Client: An arginine sits on a strand of my target, beside a patch of hydrophobic side chains. The target is a dinitrogenase iron-molybdenum cofactor biosynthesis domain-containing protein from Methanococcus maripaludis: MKIAVPVFENKICEHFGKTALFLIFELDENYQVVNILRVQNTPCDGNGGGSPAEKLLLENPDVIIYNTMGEKRIETLKDRVKLYHTKTQDIKSALKECIDDTLKTNNK

The starting binder is this nanobody: QLQLVESGGGLVQAGGSLRLSCTASGSTSMMGWFRQGPGKEREFVAVITWEVGYTYYVDSVKGRFTISRDNAKNTLYLQMNSLKSEDTAVYYCAAITPGESQWAYWGKGTRVTVSS

The two are predicted to dock like this:
Amino acid sequence: MKIAVPVFENKICEHFGKTALFLIFELDENYQVVNILRVQNTPCDGNGGGSPAEKLLLENPDVIIYNTMGEKRIETLKDRVKLYHTKTQDIKSALKECIDDTLKTNNK
Amino acid sequence: QLQLVESGGGLVQAGGSLRLSCTASGSTSMMGWFRQGPGKEREFVAVITWEVGYTYYVDSVKGRFTISRDNAKNTLYLQMNSLKSEDTAVYYCAAITPGESQWAYWGKGTRVTVSS
């Protein structure tokens, strides 16, 4: 299972569209982190780069965590990848919330 | 070609301490330590993002191991305290360079043996 987190400094990047860095947490069958990868992003307003979401999707994440995201971007992504909204900016707390949500969903 | 050179492995008694070092020959975006114990798959130990210094540890080493970096020396450290026999492994330094998403560069490893 791969969980992608938009990062700014040591926290979740508040606005998804401004994200320059994603960390991807790879989990085993027991939901333990067994690997961490990164995706460097080129800003959407810059020349020559794809959008943050397109480069990220090439890594085939199962879930993208976010604080805030524009409605157009949510509509673009929601059918391609699971989106997990979090109110926290703490990366470890957001991971735990996302894992707990996944376990609750899978028990249905 | 980025090269990673580990050092600091050795034999240590349980409850002891050891410090590993890894020097990179060029720029990195993220570095980490992995380990492979006898008869086991290679496992994640700790990572640090190079510029920001975000750290993440596997639960089994949290509170005992500390990952750190010296940006001026391009050197990664792993301080290992309160060592246990289950920490016996070959420890590998790994790096992700700018523009890469995967651990593309690996050291040859340094052996750590923890005796009872």

Consultant: That is target Arg38, numbering each chain sequentially rather than by an antibody scheme. All the structures and binding outcomes we discuss are computed, and none is measured.

Client: Does the candidate with binder Ile96 to Asn and Ser101 to Gly retain less affinity than the start?

Consultant: Yes, it is predicted to retain less, so the start stands. Ile96 rests against target Arg38, and Ser101 hydrogen-bonds to that arginine's backbone. The swaps remove a hydrophobic surface and a hydroxyl, and either loss could matter, but the candidate cannot be placed reliably.

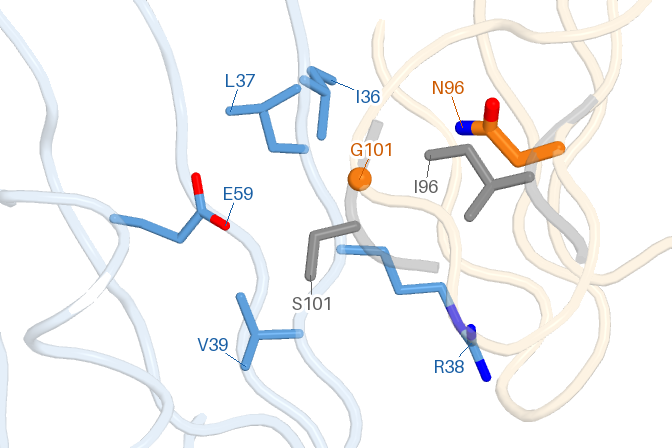
Binder Ser101 to Gly and Ile96 to Asn, with old side chains gray, new ones orange, and target residues, including Arg38, blue. The close-ups each come from a single predicted structure, whose polar contacts are dashed; the text follows the consensus of the predictions, so the two can differ.

Client: Briefly: Ile96 to Phe with Pro98 to Val, and binding?

Consultant: Little predicted effect, so neither is kept. Phe96 touches target Leu37 as well as Arg38, while Val98 loses proline's glancing contact with Arg38. That arginine gains a salt bridge to binder Glu51 but loses its bond to Ser101, so the changes may cancel.

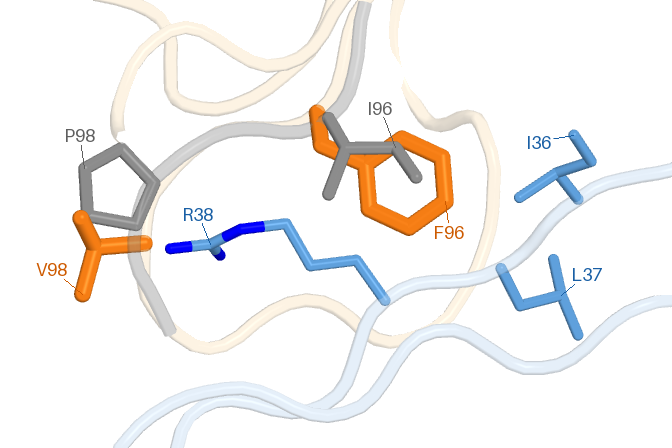
Binder Ile96 to Phe and Pro98 to Val, with target Ile36, Leu37 and Arg38.

Client: Is binding preserved, improved or reduced following Gly53 to Tyr, Ile96 to Tyr and Ser101 to Phe?

Consultant: Greatly reduced in the prediction. Gly53 originally grazes target Asn10, and the other two meet Arg38. Three new rings may crowd the interface, and Phe cannot make serine's side-chain hydrogen bond, but there is no dependable structure to check.

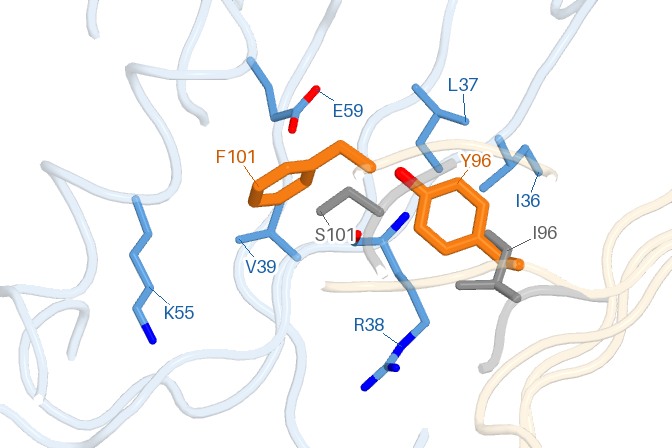
Binder Ser101 to Phe and Ile96 to Tyr, laid onto the earlier pose near target Leu37, Arg38 and Glu59.

Client: How do Thr49 to Ser, Tyr56 to Gln and Glu100 to Arg affect recognition?

Consultant: Predicted recognition suffers badly, and the new contacts are uncertain. In the start, Thr49 touches target Leu23, and Tyr56 lies against Phe25, Val33, Ile36 and Lys92. Glutamine probably covers that greasy patch poorly, and Arg100 could repel target Arg38.

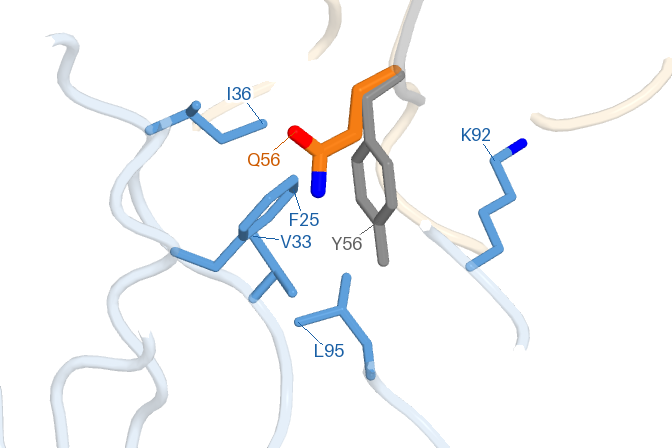
Binder Tyr56 to Gln, with target Phe25, Val33, Ile36 and Lys92.

Client: Does Ser29 to Glu with Trp103 to Ser leave less affinity?

Consultant: Yes, far less is predicted. Ser29 hydrogen-bonds to target Arg38, and Trp103 to Asn35 and the Ile36 backbone. Glutamate might seem to suit the arginine, but losing tryptophan's bulk may outweigh that. Without a credible placement, the cause stays open.

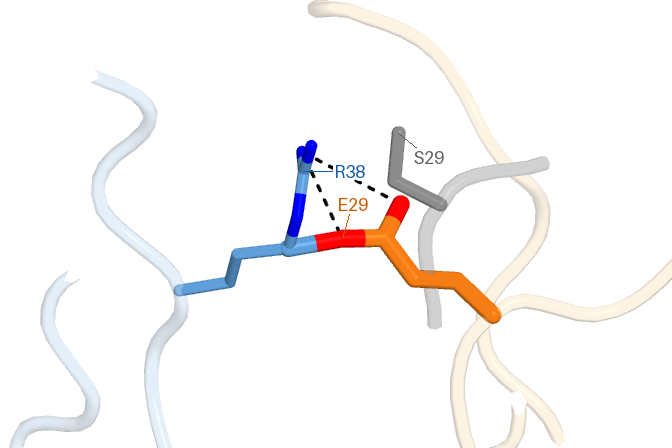
Binder Ser29 to Glu, with target Arg38.

Client: In short, what do Met30 to Asp, Gly53 to Leu and Tyr56 to Trp do to binding?

Consultant: They are expected to impair it severely, and no clear bound arrangement emerges. Met30 lies across target Ile36, Leu37 and Arg38, where a short, charged aspartate may fit poorly. Added bulk near target Asn10 or Phe25 could also contribute.

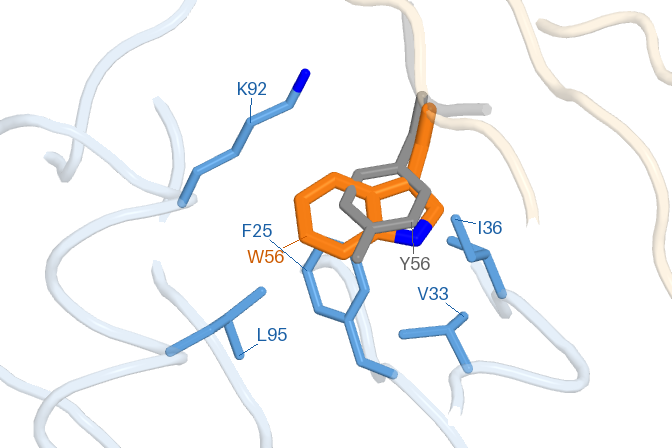
Binder Tyr56 to Trp, with target Phe25, Val33, Ile36 and Lys92.

Client: Is binding preserved, improved or reduced after Val52 to Pro, Tyr56 to Trp and Ser101 to Thr?

Consultant: Preserved, as modelled, so the start remains the best design so far. Pro52 still meets target Glu9 and Asn10, Trp56 adds Leu95, and Thr101 adds Glu59, while binder Tyr54 leaves target Leu23. Tryptophan can evidently fit, which points toward the other swaps in the previous candidate.

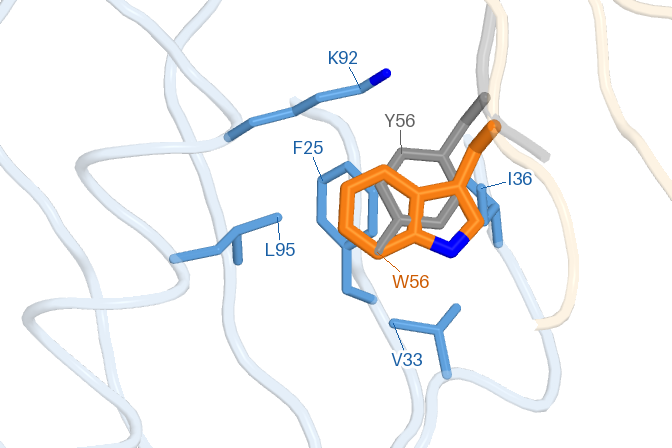
Binder Tyr56 to Trp, with target Phe25, Ile36, Lys92 and Leu95.

Client: I wonder how Tyr54 to Asn and Ser101 to Arg affect recognition.

Consultant: It is predicted to suffer. Tyr54 covers target Asn10, Leu23 and Ile91, probably too much for a small amide to replace. Arg101 would also bring positive charge to where serine bonds with target Arg38. Both are inferences, since this candidate's position is unresolved.

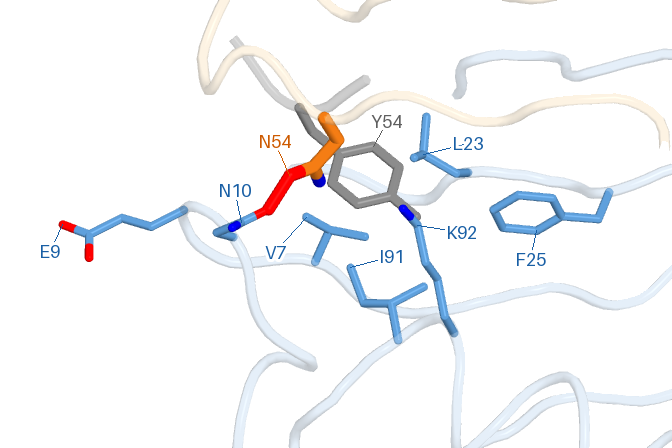
Binder Tyr54 to Asn, with target Asn10, Leu23 and Ile91.

Client: Does the candidate with Thr49 to Ile and Ser101 to Thr retain less affinity?

Consultant: No, it is predicted to hold more, and becomes the best design so far. Ile49 keeps the contact with target Leu23, plausibly matching it better without a hydroxyl. Thr101 keeps the bond to the Arg38 backbone and reaches Glu59. Binder Glu51 gains a salt bridge to Arg38, although Ser29 and Tyr54 lose hydrogen bonds. Thr101 also appears in an earlier neutral candidate, which hints at Ile49 without isolating it.

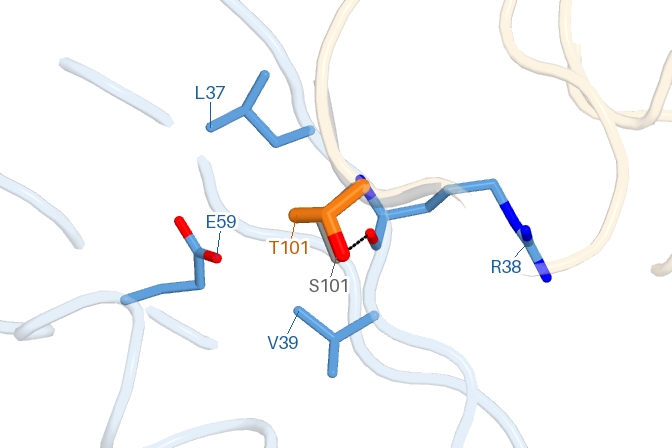
Binder Ser101 to Thr, with target Arg38 and Glu59.

Client: Briefly: Ser29 to Ala plus Tyr54 to Phe, and binding?

Consultant: Predicted binding improves, and both carry forward. Ala29 touches target Arg38 just as serine does, its hydrogen bond being already gone. Phe54 leaves Asn10, keeps Leu23 and Ile91, and adds Phe25 and Lys92. Shedding the hydroxyl may let the ring settle into the hydrophobic patch. The backbone of binder Thr55 also gains a bond to Lys92.

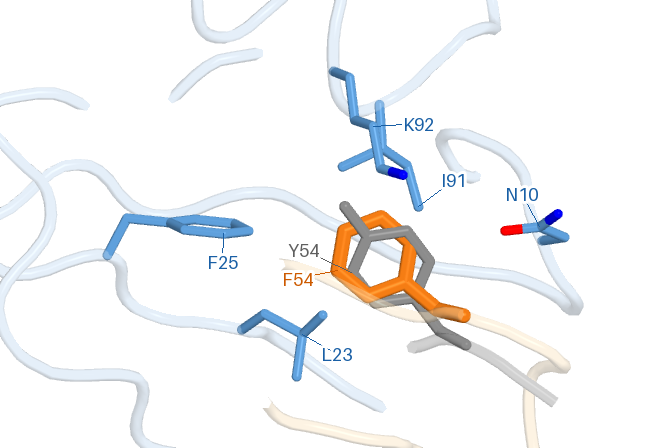
Binder Tyr54 to Phe, with target Leu23, Phe25, Ile91 and Lys92.

Client: Is binding preserved, improved or reduced following Val52 to Ile, Pro98 to Ala and Trp103 to Phe?

Consultant: Improved, by prediction, and all three are kept. The contacts do not explain it well. Ile52 keeps target Glu9 but loses Val7 and a backbone bond to Asn10, Ala98 only skims Arg38 and Gln40, and Phe103 gives up tryptophan's hydrogen bonds. Binder Phe44 does gain target Val33.

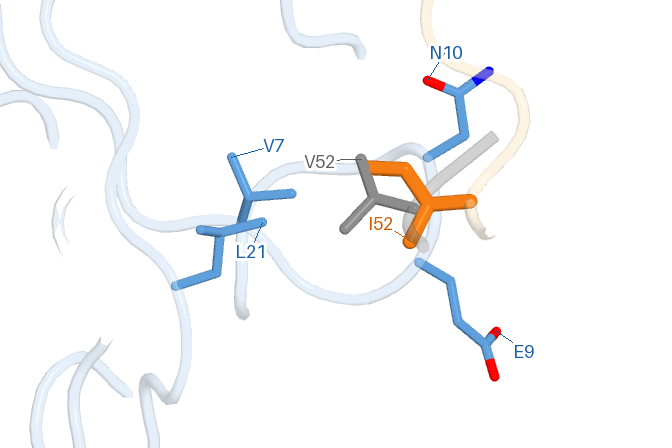
Binder Val52 to Ile, with target Val7, Glu9 and Asn10.

Client: Help me understand what Glu51 to Asp and Gln102 to Ala do to recognition.

Consultant: Modelled recognition looks essentially the same, so neither is adopted. By now position 51 has no persistent target contact with either acid. Ala102 largely lets go of target Leu37, suggesting that contact contributes little.

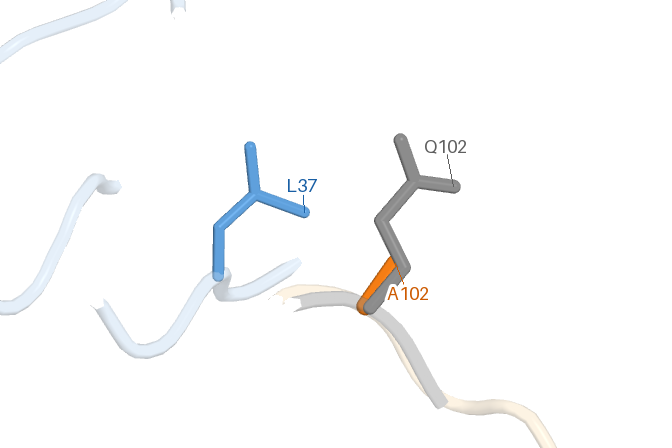
Binder Gln102 to Ala, with target Leu37.

Client: Does Ile52 to Leu with Thr101 to Phe leave less affinity?

Consultant: Yes, computed affinity falls, and both are dropped. Leu52 adds target Leu21, and Phe101 adds Leu37 and Val39, while binder Gln102 loses Leu37. The wider contact does not account for the decline, though these positions may prefer their beta-branched residues.

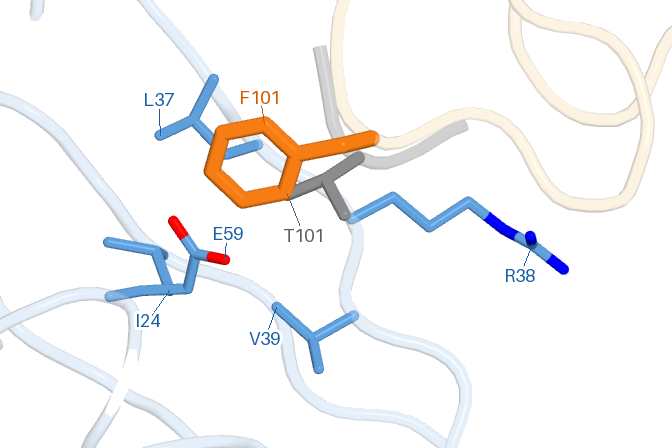
Binder Thr101 to Phe, with target Leu37, Arg38, Val39 and Glu59.

Client: In brief: Met30 to Glu, Thr55 to Glu and Phe103 to Thr, and binding?

Consultant: They sharply impair predicted binding. Glu30 keeps target Arg38 but loses Ile36, Thr103 no longer brushes Asn35 and Ile36, and binder Phe44 also leaves Ile36. Glu55 retains the backbone bond to Lys92. Uncovering Ile36 is a plausible cause, and a regained salt bridge from binder Glu51 to Arg38 does not compensate.

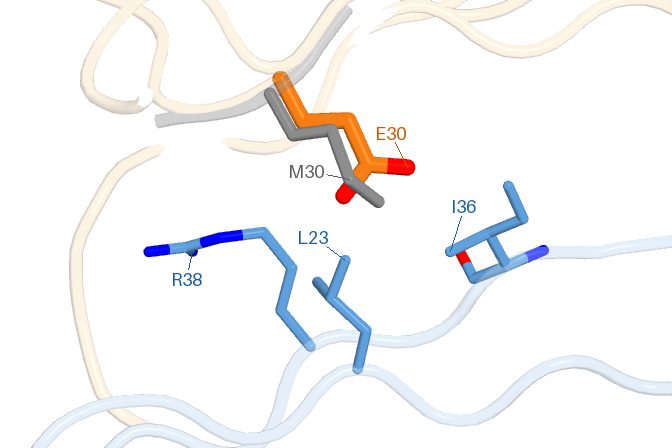
Binder Met30 to Glu, with target Leu23, Ile36 and Arg38.

Client: Is binding preserved, improved or reduced with Ile52 to Tyr, Phe54 to Tyr and Thr101 to Gln?

Consultant: Greatly reduced, as computed. Tyr54 returns to target Asn10 and abandons Leu23 and Phe25, while binder Gly53, Thr55 and Asp59 lose hydrogen bonds. Tyr52 adds target Val7 and Leu21, and Gln101 bonds to Glu59, but the two tyrosines may unseat their loop.

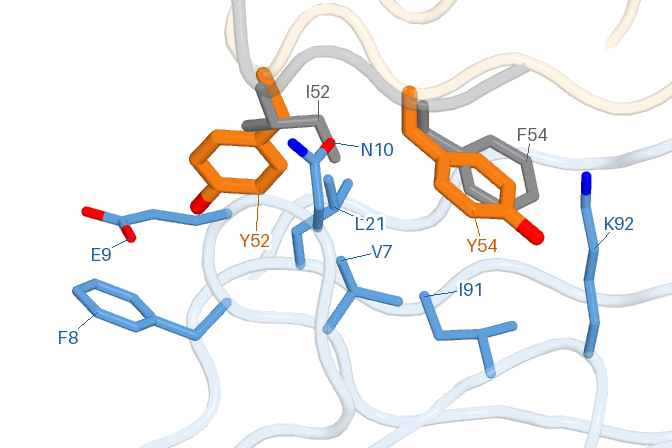
Binder Phe54 to Tyr and Ile52 to Tyr, with target Val7, Asn10, Leu21 and Ile91.

Client: What is the effect of Gly53 to Ala and Thr97 to Val on recognition?

Consultant: It is expected to stay about the same, so neither is kept. Ala53 loses glycine's backbone bond to target Asn10, and position 97 makes no lasting contact either way. New contacts from binder Ile96 and Thr101 to target Arg38 may offset the loss.

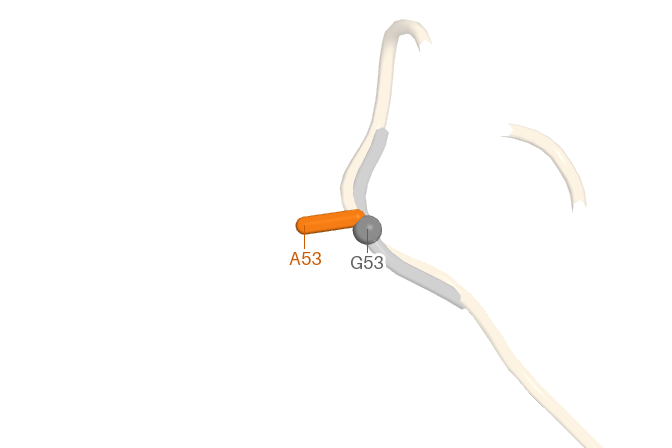
Binder Gly53 to Ala, with no target residue close enough to draw.

Client: Which design is best overall?

Consultant: The one carrying Ala29, Ile49, Ile52, Phe54, Ala98, Thr101 and Phe103. It is predicted to bind far better than the start, with a confidently modelled interface: QLQLVESGGGLVQAGGSLRLSCTASGSTAMMGWFRQGPGKEREFVAVIIWEIGFTYYVDSVKGRFTISRDNAKNTLYLQMNSLKSEDTAVYYCAAITAGETQFAYWGKGTRVTVSS

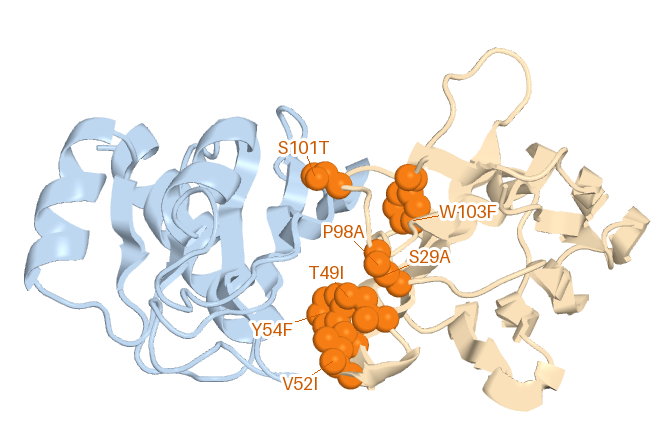
The final complex, with the target pale blue, the binder pale orange and changed side chains as orange spheres.

Client: What does this target want from a binder?

Consultant: The predictions favor hydrophobic cover for target Leu23, Phe25, Val33, Ile36 and Ile91. The binder supplies it with aromatic rings at 44, 54 and 56, supported by Met30, Val47 and Ile49. Around that core, they favor Ile52 beside target Glu9, compact Ala29 and Thr101 beside Arg38, and backbone hydrogen bonds from binder 53, 55 and 101.

They disfavor candidates with acids at binder 30, amides replacing the rings at 54 or 56, long or bulky residues at 101, or small polar ones at 103. Because the swaps come in groups, each preference is an inference.